Designing a nanobody against a cAMP-binding protein from Cyanobium

Our target was a cAMP-binding protein from an unclassified Cyanobium, possibly just one domain of it, and this was its sequence: MRMLSHNGSIQEFEPGAAIFRAGEQGDCMYGVLEGNVRLAWADGSEAEQLGAGRCFGQGALVQPDHRRYGTATATEPTKLIVMRREGMLFAIEQLPMFALQLLESTERRLQHLRELVA

The binder was a nanobody of 125 residues, and it started out like this: QVQLQESGGGLVQAGGSLRLSCAASGRTISNYLMGWFRQAPGKEREFVATISKSGDSTYYTDSVKGRFTISRDNAKNTVYLQMNSLKPDDTAVYYCAAQTVRGGFFEYREAYGYWGQGTQVTVSS

A model of the two together, with the target as the first chain:
């Protein structure tokens, strides 16, 4: 187990612990409650830093191969809430601001990728 | 302001059933996503179940799926939790809550701004 503790849908990680690695199969996404997560591409380069209130890992729930695109690592003591596909769909349907947050996150990441390849 | 009052807790043998009620006053709960949480001695308060404003959609933590059923009656301003096939591990104080913070983290207790005082459920062998 890569995490420090598991209490219901909340998972805690020590600094340096991997939440998931590029190429792994995934069945959940995460919301950051406390701490910070570093996302890196498969080549190890940094994609994003995510603090409290941010979400990540949804790609494994929407892509047909359910694969993690990158590696997520806790950079400090980090508390995450776990959402499996059923929970994500419930949140999208019943809490529309969540859906907007996912769209904004995707748009922000796309703009960042455009800047990197320019 | 929404005031919430839980009832229906008690002592029950393993395998038994209980039905919890959460009566709301002050405002109608028809505009709130409602949830149940529980807290066992020495543990943090944990998510159990939530129900949409209309009552048409529900979500449960894995440990209670198939055994617990959340429901609501907006005309009576009340939320229910039917608990079947109870286990000693279900022993806890059960809390009713109304979501006040918009967002996707409906399993996190800080998404809820109105709470009841709790009702004790004890499951014995």
């Amino acid at each position: 187990m890569r995490m420090l503790s598991h209490n219901g849908s909340i998972q805690e990680f020590e600094p340096g612990a991997a939440i998931f690695r590029a190429g792994e199969q995934g069945d959940c996404m995460y919301g950051v409650l406390e701490g910070n997560v570093r996302l890196a591409w498969a080549d190890g380069s940094e994609a994003e830093q995510l603090g409290a209130g941010r979400c990540f890992g949804q790609g494994a729930l929407v892509q047909p191969d359910h694969r993690r695109y990158g590696t997520a690592t806790a950079t400090e003591p980090t508390k995450l809430i776990v959402m499996r596909r059923e929970g994500m769909l419930f949140a999208i349907e019943q809490l529309p601001m969540f859906a907007l947050q996912l769209l904004e996150s995707t748009e922000r990441r796309l703009q960042h990728l455009r800047e990197l390849v320019a | 302001q929404v005031q919430l009052q839980e009832s229906g807790g008690g002592l029950v043998q393993a395998g038994g059933s209980l039905r919890l009620s959460c009566a709301a006053s002050g405002r109608t709960i028809s505009n709130y996503l409602m949830g149940w949480f529980r807290q066992a001695p020495g543990k943090e308060r944990e998510f159990v179940a939530t129900i949409s404003k209309s009552g048409d959609s529900t979500y449960y933590t894995d440990s209670v799926k198939g055994r617990f059923t959340i429901s609501r009656d907006n005309a009576k301003n009340t939320v229910y939790l039917q608990m079947n096939s109870l286990k000693p591990d279900d022993t806890a104080v059960y809390y009713c809550a109304a979501q006040t913070v918009r967002g996707g983290f409906f399993e996190y207790r800080e998404a809820y701004g109105y709470w009841g005082q709790g009702t004790q459920v004890t499951v014995s062998s």

Every structure and every binding outcome in this talk was computed; nothing was measured. Both chains were numbered sequentially from their first residue. At each step I name the edits, compare the variant with the best design so far, which I call the baseline, and say what was carried forward.

The site combined a helical stretch of the target, E86 to F98, with neighboring strands. Its character was mostly greasy: F90 and L95 on one side, L33, C55, I81 and M83 on the other. Charge sat at the edge, with E86 and R84. In the starting model, the binder's L33 in CDR1 lay against the target's F90 and L95. From CDR2, T50, S57 and Y59 gathered around F90, and S52 met Q94. Beside them, D62 and K65 in the framework formed salt bridges with R84 and E86. CDR3 supplied Q99 and a run of four, F105, F106, E107 and Y108. F105 sat among G31, L33, C55 and I81, F106 covered G87, F90, A91 and L95, E107 hydrogen-bonded to S9, and Y108 rested on I10 and L33.

The first step combined L33G + G104S + F105L + E107Q in the binder. It was a far poorer predicted binder than the starting design, so the baseline stood. L33 had covered the target's F90 and L95, F105 had filled the space around L33, C55 and I81, and E107 had bonded to S9, while G104 made only light contact with the helix. The variant's model was too uncertain to say what replaced those contacts. Glycine has no side chain to offer a greasy surface, which may have contributed, but four edits together can't be pulled apart.

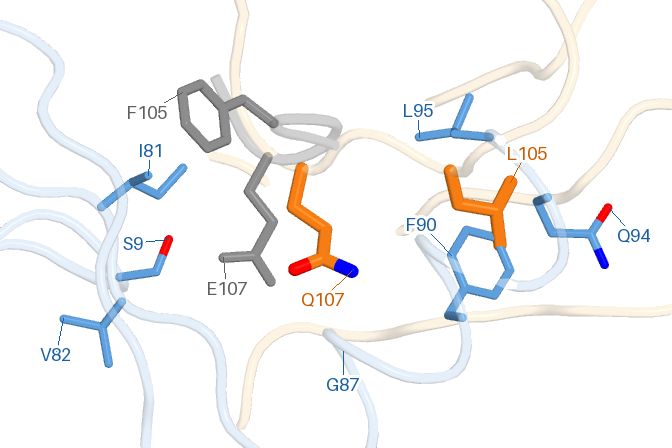
F105L and E107Q laid onto the earlier design's pose, with old side chains gray, new ones orange and target residues, including S9, I81, F90 and L95, blue. In every panel, a dashed line is a polar contact in that particular model; the text counts only contacts that most of the models share.

Next came S52K + Y59F + G104S + Y108F. This, too, was a far poorer predicted binder, and the baseline was unchanged. S52 had sat against the target's Q94, Y59 against E86, G87 and F90, and Y108 against I10 and L33. Both tyrosine edits kept the ring and removed only the hydroxyl, so lost polarity is one possible reason, though the lysine and the serine came along as well. The model gave no dependable picture of the new contacts.

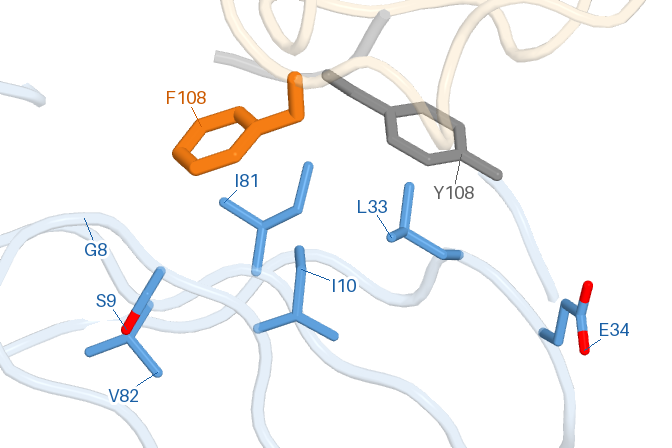
Y108F near the target's S9, I10, L33 and I81.

The third step was a single edit, F106H, in CDR3. It was a far poorer predicted binder on its own, and F106 stayed. That phenylalanine had covered the target's G87, F90, A91 and L95. Histidine is also aromatic but much more polar, and that probably suited a greasy patch badly. Where the histidine ended up couldn't be read from the model with any trust.

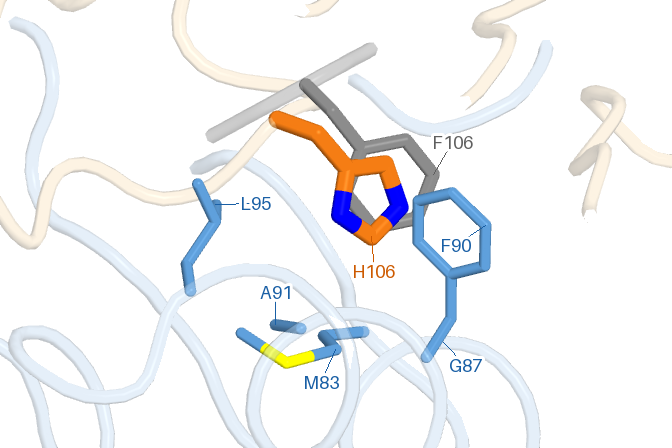
F106H near the target's M83, G87, F90, A91 and L95.

Then L33V + G103L + E107L + G113A were tried together. The result was a far poorer predicted binder, and none of the four was kept. L33 had touched the target's F90 and L95, G103 had only grazed L95 and F98, E107 had held S9, and G113 had no lasting contact with the target. Leucine at 107 can't replace the hydrogen bond to S9, but whether that mattered more than the other three edits is unknown, and the pose was again unreliable.

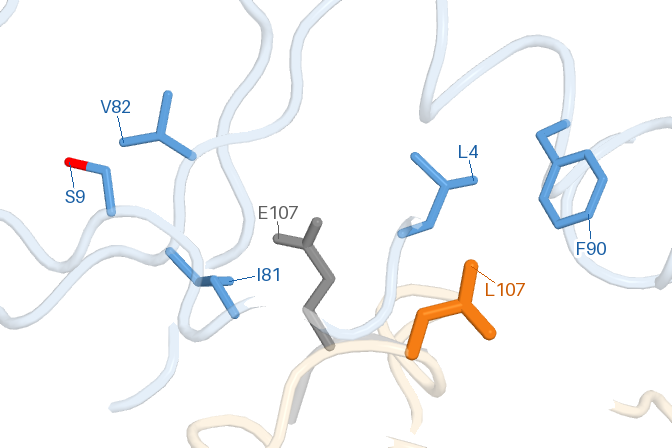
E107L near the target's L4, S9, I81, V82 and F90.

The fifth step joined L33F + T50E + S57Y + Y108L. Once more the variant was a far poorer predicted binder, and the baseline held. Three of these positions, L33, T50 and S57, had met the target's F90, while Y108 lay on I10 and L33. A glutamate at 50 would bring negative charge toward a phenylalanine, a plausible problem, yet the set as a whole is all we can judge. No trustworthy new contacts came out of the model.

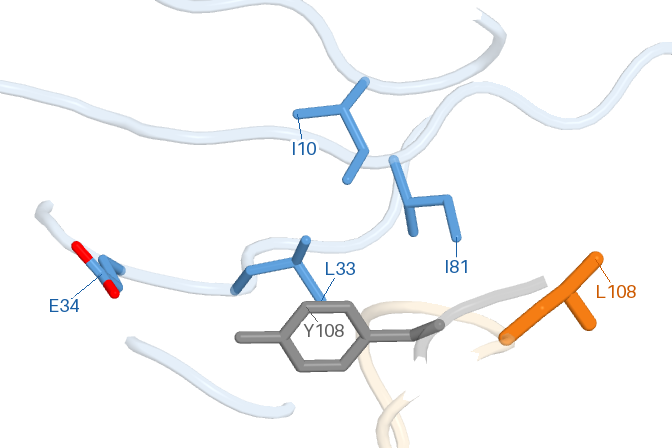
Y108L laid onto the earlier design's pose, near the target's I10, L33, E34 and I81.

After that, L33V + G103K + F105I + Y108R were made together. This was a far poorer predicted binder, so all four were dropped. F105 and Y108 had both lain on greasy strand residues of the target: F105 on G31, L33, C55 and I81, Y108 on I10 and L33. Arginine in place of Y108 would put a positive charge beside I10 and L33, which may have been costly. The uncertain pose left that untested, and the edits at 33, 103 and 105 could have counted too.

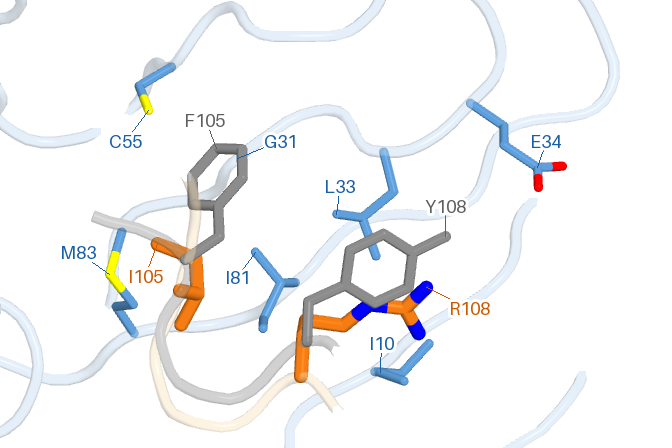
F105I and Y108R near the target's I10, G31, L33, C55, I81 and M83.

The seventh step took G103R + F106R + E107D + Y108V, all in CDR3. It was a far poorer predicted binder, and the baseline remained the starting design. F106 had covered the greasy helix residues around the target's F90, and arginine there is charged, so a mismatch like the one suspected for histidine seems likely. E107D kept the negative charge but shortened the side chain. With no reliable pose, the four effects stayed tangled.

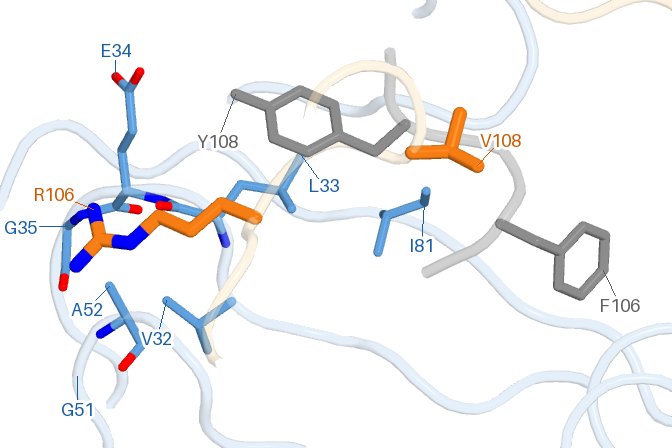
F106R and Y108V laid onto the earlier design's pose, near the target's L33, E34, G51, A52 and I81.

Step eight paired T58A in CDR2 with E107M in CDR3. This pair was a better predicted binder, and both edits were carried forward. Position 58 changed little at the interface: threonine and alanine alike made only slight contact with the target's F90. At 107 the change was clearer. The glutamate's hydrogen bond to S9 was gone, and methionine lay against I81 and M83 instead. An uncharged, greasy side chain probably suited those two residues well. A salt bridge also appeared between the binder's E44 and the target's K79. The two edits weren't tested apart.

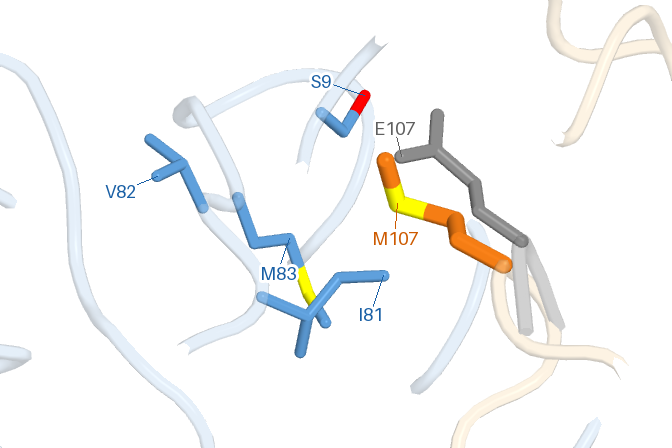
E107M near the target's S9, I81, V82 and M83.

With A58 and M107 in the baseline, the next step was S57T + Y59W in CDR2. The double edit was a poorer predicted binder, and S57 and Y59 were retained. T57 kept its contact with the target's F90 and added L4, while W59 kept E86, G87 and F90 and added H6 and N7. So local contacts grew, but the whole pose moved. The salt bridges from E44 to K79 and from D62 to R84 were lost, as was Y108's contact with I10. Tryptophan's larger size may have forced that shift, though threonine changed at the same time.

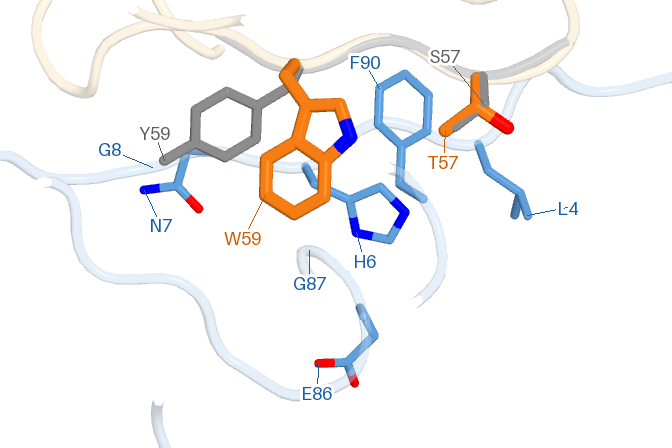
Y59W and S57T, with the old binder laid onto the new pose, near the target's L4, H6, N7, E86, G87 and F90.

Step ten was Q99L alone, at the start of CDR3. It was a better predicted binder, and L99 joined the baseline. The glutamine had touched the target's L95 only lightly; the leucine settled firmly against it. Pairing one greasy side chain with another is the likely reason. The E44 to K79 salt bridge disappeared in this model, so the predicted gain didn't depend on it.

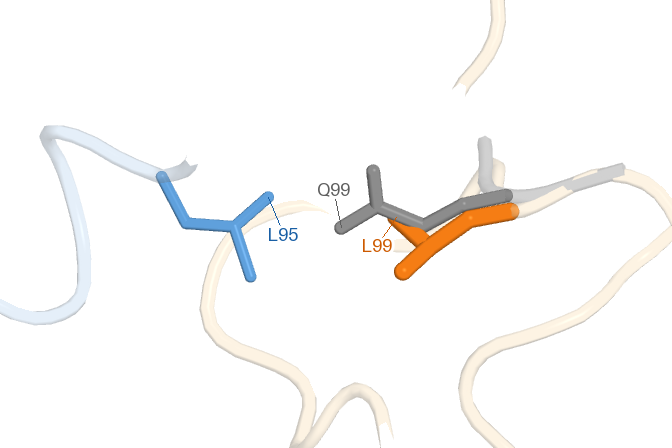
Q99L near the target's L95.

Y108I followed, also alone. It was a poorer predicted binder, and Y108 stayed. Isoleucine still reached the target's L33 but no longer touched I10. Nearby, the binder's F105 swung its contacts from G31, L33 and G53 toward M83, A91 and F98. Isoleucine is greasy enough for this surface, so the loss of the tyrosine's aromatic ring or its polar end is the more likely cause.

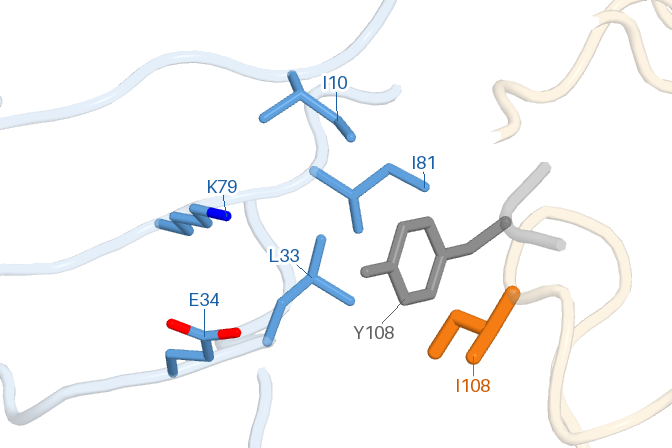
Y108I near the target's I10, L33, E34, K79 and I81.

The next single edit was G103T. As a predicted binder it was about equal to the baseline, which kept its glycine. The backbone of G103 had hydrogen-bonded to the target's Q101; T103 lacked that bond and made only a slight contact with L95. The contacts don't explain why this exchange came out level.

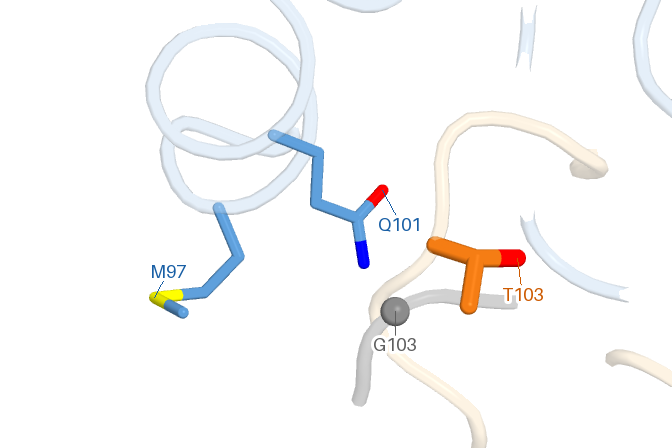
G103T near the target's M97 and Q101.

Then L33V + Y59F were tested together. The pair was a far poorer predicted binder, and both original residues stayed. V33 lost the target's F90 and kept only faint contact with Q94 and L95, whereas F59 still met E86, G87 and F90. The salt bridge from K65 to E86 also vanished, along with F105's contact with G53. Valine is smaller than leucine, which would fit the thinner contact at 33, but the missing hydroxyl at 59 can't be ruled out.

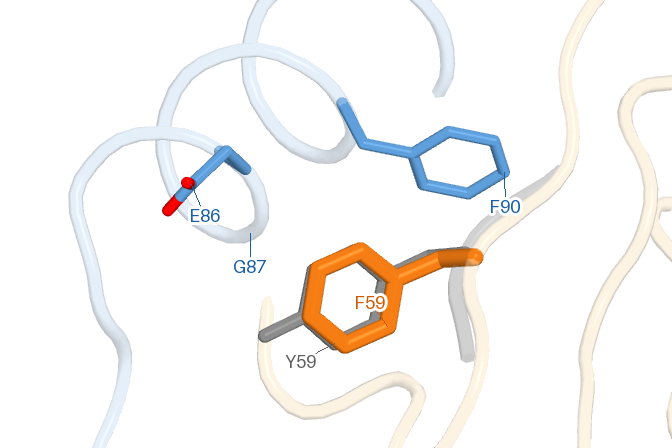
Y59F near the target's E86, G87 and F90.

Y59W returned in the following step, this time with Y108K. The combination was a far poorer predicted binder, and the baseline kept both tyrosines. W59 again gathered extra neighbors on the target, among them H6, N7, G8 and M83, but let go of E86, and the pose moved. K108 kept L33 and lost I10. Elsewhere L33 of the binder left F90, and both framework salt bridges, D62 to R84 and K65 to E86, broke. Tryptophan's bulk and lysine's charge are both reasonable suspects.

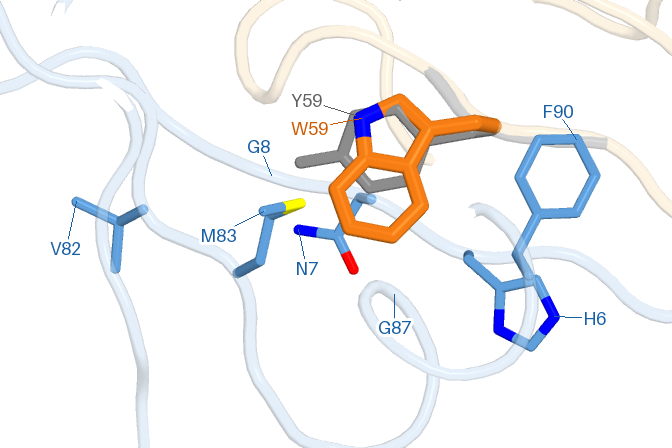
Y59W, with the old binder laid onto the new pose, near the target's H6, N7, G8, M83, G87 and F90.

The last step combined T28S + G103T + F106V + E110G. It was a better predicted binder, and all four edits were carried forward. Positions 28 and 110 had no lasting contact with the target before or after. T103 again exchanged the backbone bond to Q101 for a slight touch on L95. V106 kept only F90 of F106's four partners. Around it, F105 gained Y30 and M83 while losing L33 and G53, and Y108 gained I81. The smaller, still greasy valine may have let its neighbors resettle, but no single edit can claim the gain.

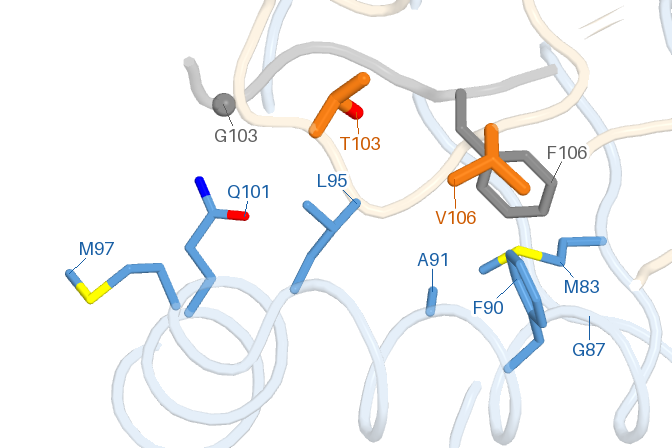
F106V and G103T near the target's M83, G87, F90, A91, L95, M97 and Q101.

That made this last variant the best design overall, a far better predicted binder than the start, with T28S, T58A, Q99L, G103T, F106V, E107M and E110G: QVQLQESGGGLVQAGGSLRLSCAASGRSISNYLMGWFRQAPGKEREFVATISKSGDSAYYTDSVKGRFTISRDNAKNTVYLQMNSLKPDDTAVYYCAALTVRTGFVMYRGAYGYWGQGTQVTVSS

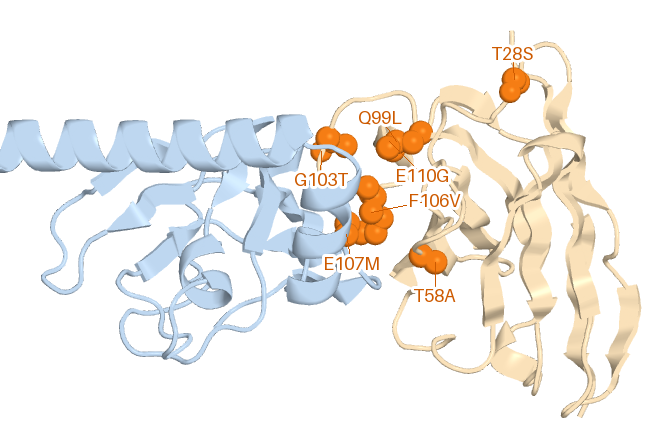
The whole final complex, target pale blue and binder pale orange, with the side chains that differ from the start as orange spheres.

So what did this target want, as far as the predictions go? Its greasy surface favored greasy side chains from CDR3. The clearest case was leucine at 99, tested alone against the target's L95. Methionine at 107, facing I81 and M83, came with a gain, but beside T58A; leucine there had appeared only in a failed group. Position 106 favored a greasy residue over a polar or charged one: histidine alone did badly, arginine did badly in company, and valine arrived within a successful group.

Tyrosine at 108 was worth keeping. Every replacement tried came out poorer, although only isoleucine was tested alone. Y59 looked similar, with phenylalanine and tryptophan both failing, always alongside other edits. L33 was best left as leucine, since glycine, valine and phenylalanine all sat in failed groups, and the same caution covers F105, where leucine and isoleucine did. The salt bridges from D62 to R84 and K65 to E86 survived in the final model and seem sensible to preserve. At 103, threonine was tolerated, while leucine, lysine and arginine appeared only in failures.

The predictions advise against putting charge or extra polarity on the greasy patch, and against bulk at 59 that moves the whole binder. More contacts around one residue didn't guarantee a better predicted binder; keeping the rest of the interface in place seemed to matter as well.